# Editing a minibinder against a Bursaphelenchus protein-disulfide reductase

## The starting design

The starting design was a helical minibinder of 91 residues, modelled against a protein-disulfide reductase from Bursaphelenchus, or possibly one domain of it. All structures and binding effects here were computed, and none is an experimental finding.

Target sequence: MADLLKTAQLFRNDPKGPKQVASEELRGKVVGLFFAAKWNPTCVDFTDWLKHFYQLANKDKHQFEIVFISRDHSEKDMKEYLGKHGTWLYTPYGCKTVNSLFNRYTLKQIPQLMIVQKGGTPVVDDAIDVINDPKVDAPGLVAKWKNLTTE

Starting binder: MSKEFEKYKELLLELYNEIKKIAGLMDEEKLKEYLRENKEKIKKVKNFFEKEYPKELKKFKESHKEYGYDEELFWAAFIIMFMRKYLAKAQ

This is the structural model for those sequences.
């Protein structure tokens, strides 16, 4: 089965500096593609809550991974935005993977958090509203998404 | 919430919904154009926030200064955060 991110460069947003990771690190995890930009105030506002959700979802086991795909206008802006992100993954600014993902999904809006299978088919087109629910059960929601995948 | 909030509630809801919608179009220039076209509405809510929510503004400015927002985007971002919190509590 085709792996959507097989040839992608992926970096973890680590406090000690970016750490390149292999796409195999996504194996067995529920993956969310986070399309966002610093200049969009809705994205920035959502990011604080997404950090909280990510921590809760992964409290006992690292089962949920996020890959940030930037729509920022410069690498500088993307890196400034990453300073407010959680320790999830991101693609390099302006790389071929970024262009490929935007073309593949024909995205109309940001922010968008798309929950995808290994081959790239979405199981949830946009998870923002369900995550924004202050009563959300983060591990339970990720488990529900896991059950929707057919890998 | 301040006592004056009810006077500005409809205007704030309008700005909140329009800013979210336009920012979502992935075209920053359209957002800036909307903010410039609605400068007088932004000024009214700016004056309201400065008078009634100075501590919240100070905290927001400190937490968001690394984003390098100009004045237009600063107020757009504050409106988004403020109204999201209000709408979450109203449920």
């Amino acid at each position: 089965m085709a792996d959507l991110l097989k040839t992608a460069q992926l970096f973890r947003n680590d406090p000690k500096g970016p750490k390149q990771v292999a796409s195999e690190e996504l194996r067995g995890k529920v993956v969310g593609l986070f399309f966002a930009a610093k200049w969009n105030p809705t994205c920035v506002d959502f990011t604080d809550w997404l950090k909280h959700f990510y921590q809760l979802a992964n409290k006992d086991k690292h089962q949920f991974e996020i890959v940030f795909i930037s729509r920022d206008h410069s690498e500088k802006d993307m890196k400034e935005y990453l300073g407010k992100h959680g320790t999830w993954l991101y693609t390099p600014y302006g790389c071929k993977t970024v262009n490929s993902l935007f073309n593949r999904y024909t995205l109309k809006q940001i922010p968008q958090l798309m929950i995808v299978q290994k081959g790239g088919t979405p199981v949830v087109d946009d998870a923002i509203d369900v995550i924004n629910d202050p009563k959300v059960d983060a591990p339970g929601l990720v488990a529900k998404w896991k059950n929707l995948t057919t890998e | 919430m301040s006592k004056e909030f009810e006077k500005y509630k409809e205007l704030l809801l309008e700005l909140y919904n329009e800013i979210k919608k336009i920012a979502g179009l992935m075209d920053e220039e359209k957002l800036k154009e909307y903010l410039r076209e609605n400068k007088e509405k932004i000024k009214k809510v700016k004056n309201f926030f400065e008078k009634e929510y100075p501590k919240e503004l100070k905290k927001f400015k400190e937490s968001h200064k690394e984003y390098g927002y100009d004045e237009e985007l600063f107020w757009a971002a504050f409106i988004i955060m403020f109204m999201r919190k209000y709408l979450a509590k109203a449920q």

The binder lay around the target stretch from K38 to D45. At the end of its first helix, A23 and G24 made backbone hydrogen bonds to target N40 and I110, and nearby M26 rested on target L107 through I110. Its second helix met target W39, P41 and H73. The loop after its third helix reached target K38 and K84, and its fourth helix covered target P41 and D45.

Each variant was compared with the reference, the best design up to that point. All edited positions belong to the binder.

## A to S at position 23, A to E at position 77

Binder A23 lay against target N40, while A77 only grazed target P41. The modelled interface deteriorated.

S23 added a hydrogen bond to N40, and E77 reached target P41 and V44, but binder G24 lost its backbone bond to target I110, and binder E66 its salt bridge to target K84. Such losses may have outweighed the additions.

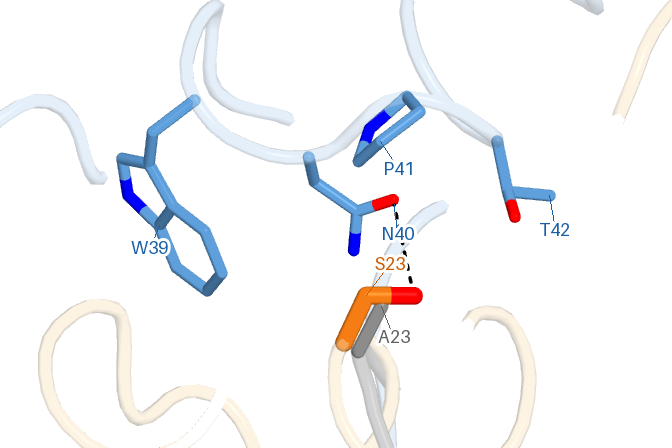
A to S at position 23 beside target W39, N40, P41 and T42, with the old side chain gray, the new one orange and target residues blue. Only one of the repeated predictions is pictured each time, with dashes for its possible hydrogen bonds; only those that persist from model to model count as bonds in the text.

## A to L at position 23, M to S at 26, E to H at 66, I to H at 80

Binder A23 touched target N40, M26 covered target L107 through I110, E66 paired with target K84, and I80 lay on target P41 and D45. The variant was far less likely to bind, by the model.

No reliable placement emerged. Shortening M26 and making I80 polar plausibly removed hydrophobic contact, though no edit could be singled out.

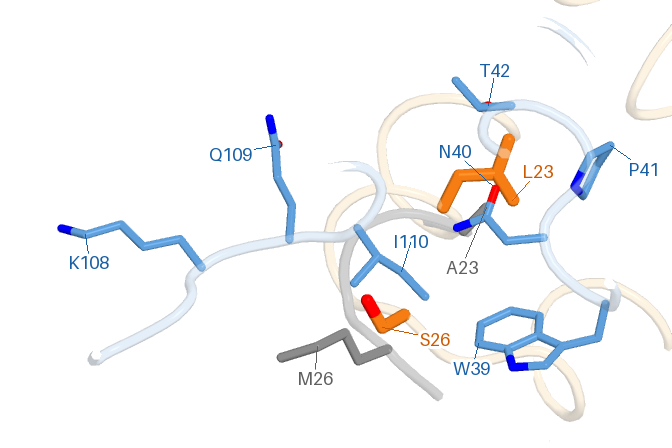
M to S at position 26 and A to L at 23, with target N40, P41 and I110.

## L to M at position 25, A to L at position 76

Binder L25 and A76 only brushed target K108 and P41, respectively. The result was a large predicted loss.

The model could not settle on a complex. Such faint original contacts did not explain this, although leucine may have been too bulky at 76.

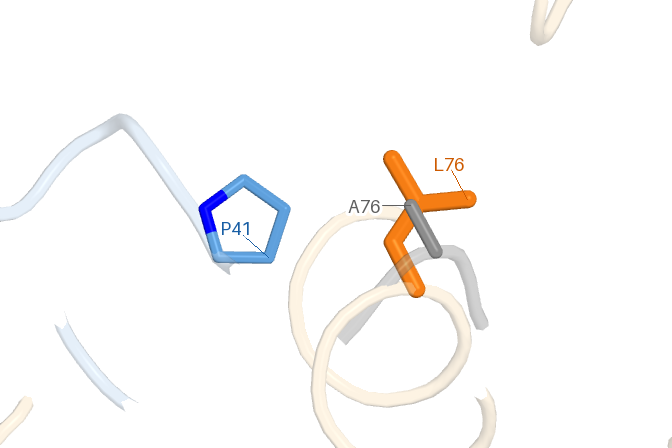
A to L at position 76, with target P41.

## M to E at position 26, L to Y at position 73

Binder M26 lay along target L107 through I110, and L73 grazed target W39. These edits were predicted to destabilize the complex.

Y73 remained peripheral. E26 kept target I110 but left L107 through Q109 for W39 and a salt bridge with R71. Binder Y67 and Y69 also lost hydrogen bonds to target K38. The new charge pair apparently did not compensate.

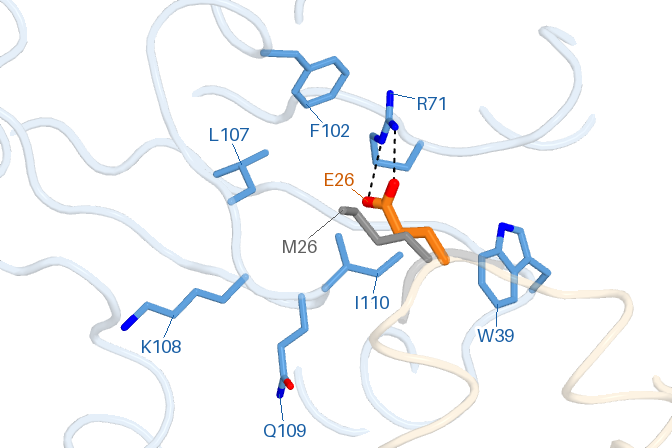
M to E at position 26, with target W39, R71 and L107 through I110.

## H to R at position 64, M to Q at position 81

Binder H64 was marginally in contact with target V44, as was M81 with target D45. The modelled interface improved, and this variant became the reference.

R64 lay against V44 and formed a salt bridge with target D48, while Q81 only skimmed D45 and D48. A long, positive side chain reaching this acidic patch was the likelier cause, though the edits were not separated.

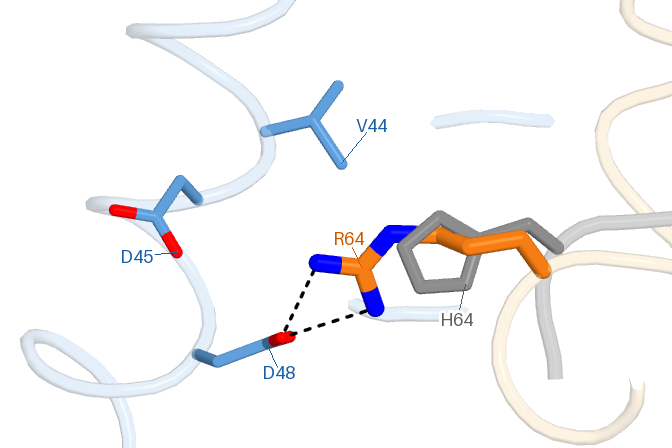
H to R at position 64, with target V44, D45 and D48.

## A to R at position 23, M to L at 26, A to L at 77, R to V at 84

Binder A23 met target N40, M26 covered the target loop around K108, A77 grazed target P41, and R84 paired with target D45. A large predicted loss followed.

The binder's placement was uncertain. Valine could not preserve the salt bridge, and arginine may have crowded N40.

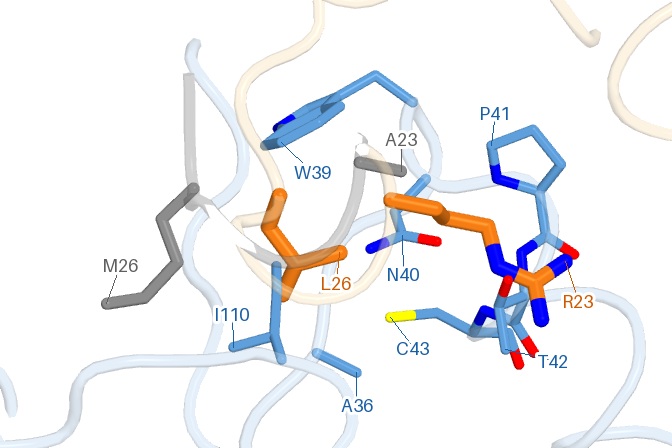
M to L at position 26 and A to R at 23, laid onto the earlier pose, with target W39, N40 and I110.

## K to F at position 20, R to Y at 64, Y to S at 67, I to Y at 80

Binder K20 brushed target T42, R64 paired with target D48, Y67 lay against target K38, V44 and K84, and I80 covered target P41 and D45. By the model, binding became much less likely.

No dependable arrangement was found. Losing both the charge at 64 and the ring at 67 may have undermined this side of the interface.

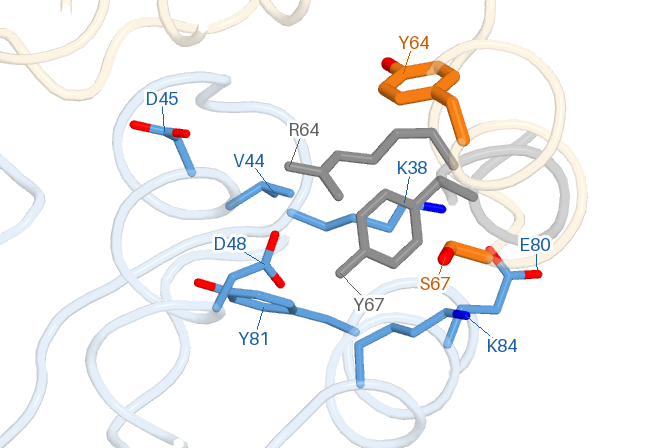
Y to S at position 67 and R to Y at 64, laid onto the earlier pose, with target K38, V44, D48 and K84.

## E to D at position 28, R to L at position 64

Binder E28 touched target W39 and hydrogen-bonded to target H73, while R64 engaged target V44 and D48. The modelled interface deteriorated sharply.

D28 kept the same contacts, but L64 lost the salt bridge and scarcely reached V44. That pointed toward position 64, although the shorter acid at 28 may also have mattered.

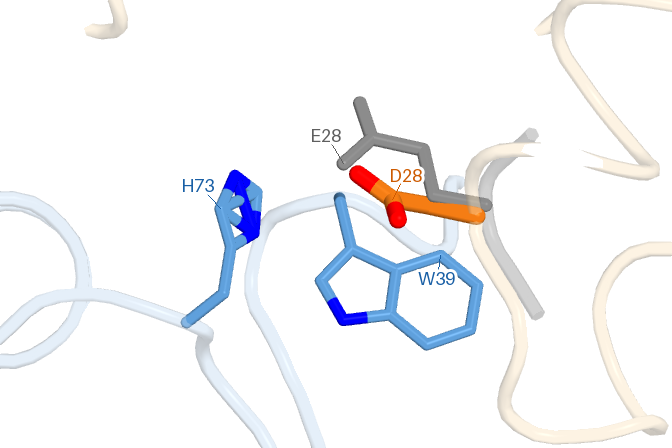
E to D at position 28, with target W39 and H73.

## G to S at position 24, L to Y at 31, S to D at 63, Y to F at 67

Binder G24 bonded to the backbone of target I110. In this reference, L31 only grazed target W39 and P41, S63 brushed target K84, and Y67 lay against target K38, V44 and K84. The edits were predicted to stabilize the complex, and all were carried forward.

S24 kept the backbone bond, Y31 settled onto W39 and P41, and F67 added target Y81. D63 replaced binder E66 as the salt-bridge partner of K84, despite approaching the like-charged target D48. Fuller aromatic packing plausibly contributed.

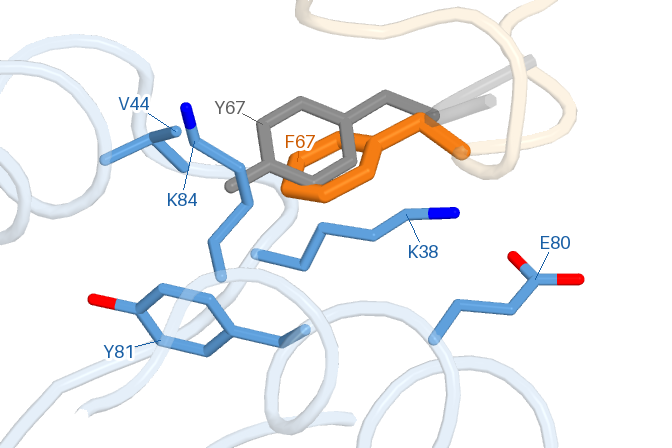
Y to F at position 67, with target K38, V44, Y81 and K84.

## E to V at position 66, A to L at position 77

Binder E66 now only skimmed target E80, and A77 still grazed target P41. The variant gave a large predicted loss.

V66 made no lasting contact, whereas L77 reached target P41, V44 and D45. Binder A23 stopped resting on target N40, and binder D63 lost its salt bridge. The branched leucine may have shifted the binder, but the contacts did not clearly account for so large a loss.

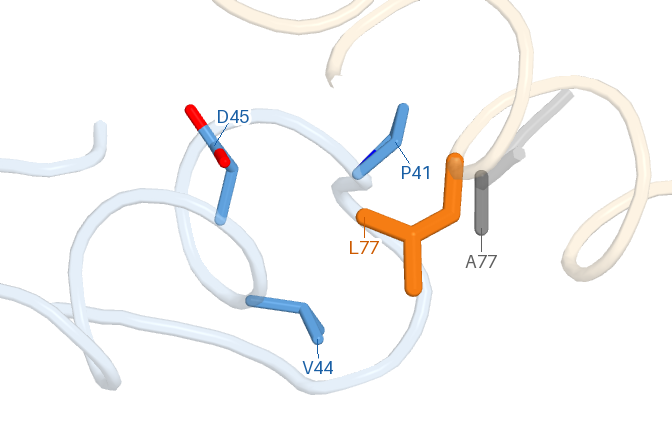
A to L at position 77, with target P41, V44 and D45.

## L to T at position 73, A to Y at 77, Q to T at 81

Binder L73, A77 and Q81 were all peripheral, near target W39, P41 and the D45/D48 pair, respectively. Together the edits produced a predicted gain and became part of the reference.

Y77 covered target P41 and V44 and hydrogen-bonded to the backbone of target K38. T81 bonded to D45, while T73 had no stable contact. Binder M26 gained target F102, though binder D63 lost its salt bridge. Tyrosine may have suited 77 by combining packing with a backbone bond that neither glutamate nor leucine had made.

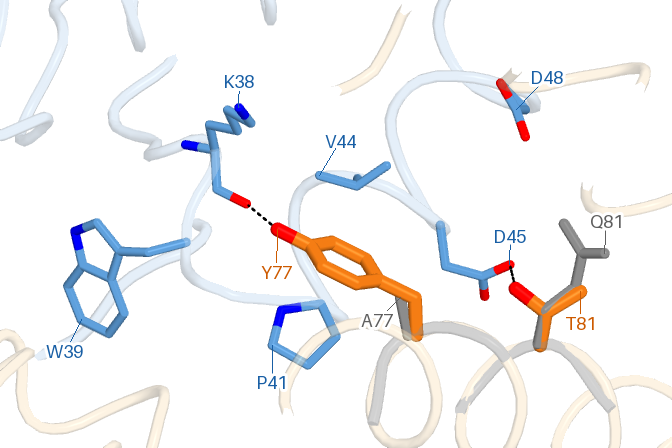
A to Y at position 77 and Q to T at 81, with target K38, P41, V44 and D45.

## A to P at position 23, E to T at position 28

Binder A23 bonded through its backbone to target N40, and E28 engaged target W39 and H73. The pair was predicted to destabilize the complex severely.

The model gave no trustworthy pose. Proline may have distorted the helix end, and threonine may have been too short to reach H73.

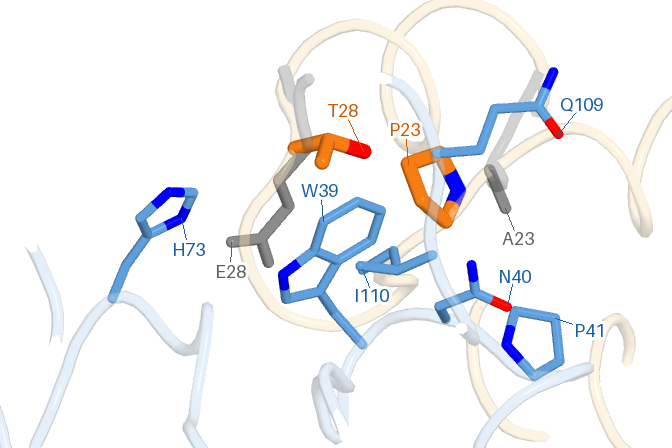
A to P at position 23 and E to T at 28, laid onto the earlier pose, with target W39, N40 and H73.

## A to G at position 23, S to D at 24, M to E at 26, F to I at 67

Binder A23 and S24 held target N40 and I110, M26 covered target F102 and L107 through I110, and F67 lay among target K38, V44, Y81 and K84. This variant was much less likely to bind, by the model.

Its position remained unresolved. Glutamate at 26 had already accompanied a loss, and removing the methyl at 23 and the ring at 67 plausibly cost further packing.

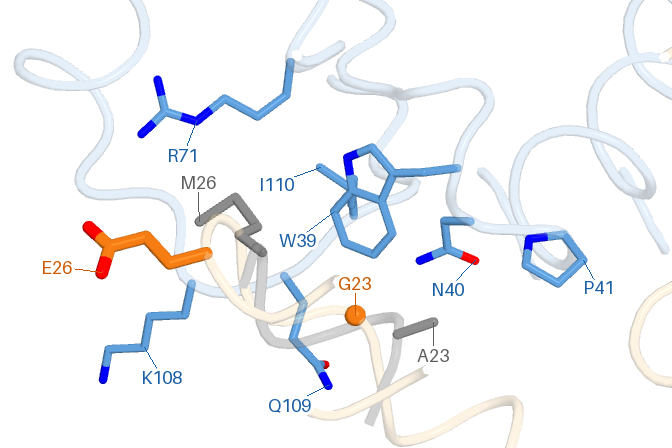
M to E at position 26 and A to G at 23, with target N40, R71 and I110.

## M to V at position 26, R to V at 64, Y to F at 77, R to Y at 84

Binder M26 covered target F102 and the I110 loop, R64 and R84 paired with target D48 and D45, and Y77 bonded to target K38. The predicted loss was large.

No convincing complex formed in the model. Removing both arginines and the hydroxyl at 77 probably stripped this face of its main polar links.

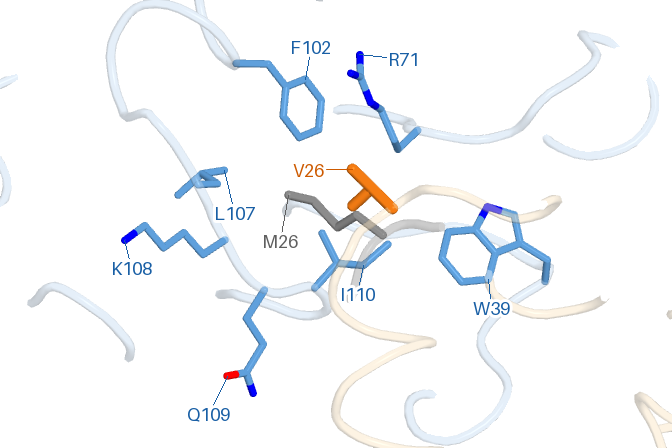
M to V at position 26, with target F102 and L107 through I110.

## I to F at position 19, S to V at 24, E to L at 28

Binder I19 rested on target P41, S24 bonded to target I110, and E28 to target H73. The modelled interface deteriorated greatly.

The binder could not be placed reliably. Leucine could not make the side-chain bond to H73, and branched valine may have strained the helix end.

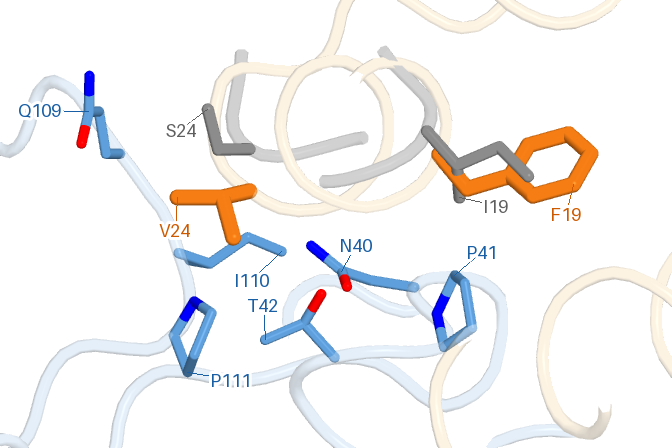
S to V at position 24 and I to F at 19, laid onto the earlier pose, with target N40, P41 and I110.

## Y to H at position 31, D to N at 63, G to L at 68

Binder Y31 covered target W39 and P41, while D63 and G68 made backbone hydrogen bonds to target K84 and K38, respectively. The edits were predicted to destabilize the complex strongly.

H31 kept its packing and added a bond to the W39 backbone, and N63 kept its bond, but L68 lost touch with the target. The loop may have needed glycine's flexibility, though that edit was not isolated.

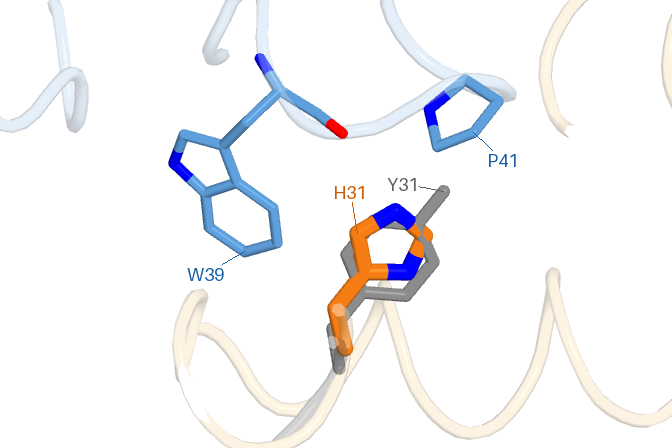
Y to H at position 31, with target W39 and P41.

## The final design and what the target favors

The best design was the variant that introduced T73, Y77 and T81, retaining S24, Y31, D63, R64 and F67 from earlier edits. Its interface was modelled with confidence, and it was far more likely to bind than the start, by the model.

Final binder: MSKEFEKYKELLLELYNEIKKIASLMDEEKYKEYLRENKEKIKKVKNFFEKEYPKELKKFKEDRKEFGYDEETFWAYFIITFMRKYLAKAQ

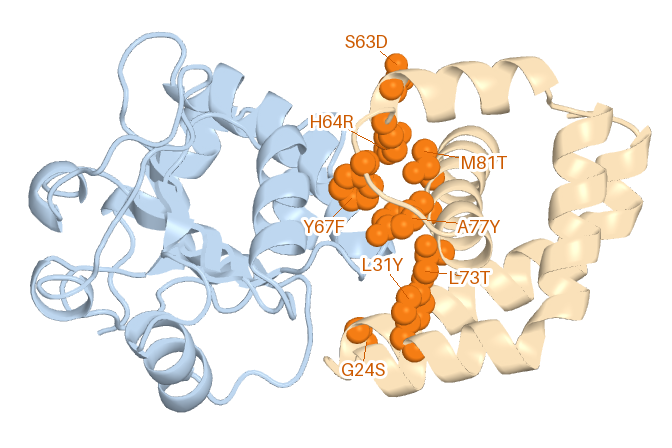
The final complex, with the target pale blue, the binder pale orange and side chains that differ from the start as orange spheres.

Because edits came in groups, individual preferences remained inferences. The predictions favored covering target W39, P41 and V44 with aromatic rings at binder positions 31, 67 and 77, supported by isoleucines at 19 and 80. Tyrosine at 77 also reached the target K38 backbone. Target D45 and D48 were best met by binder R84 and R64, with T81 adding a hydrogen bond.

The models also favored small residues at the backbone contacts: binder A23 against target N40, S24 against I110 and G68 against K38. Flexible, hydrophobic binder M26 suited target F102 and the I110 loop, and binder E28 suited target H73.

The predictions argued against replacing A23, M26 or E28, removing either arginine or the ring at 67, and putting leucine at 68, 76 or 77. New contacts were favored mainly when the core of the interface stayed in place.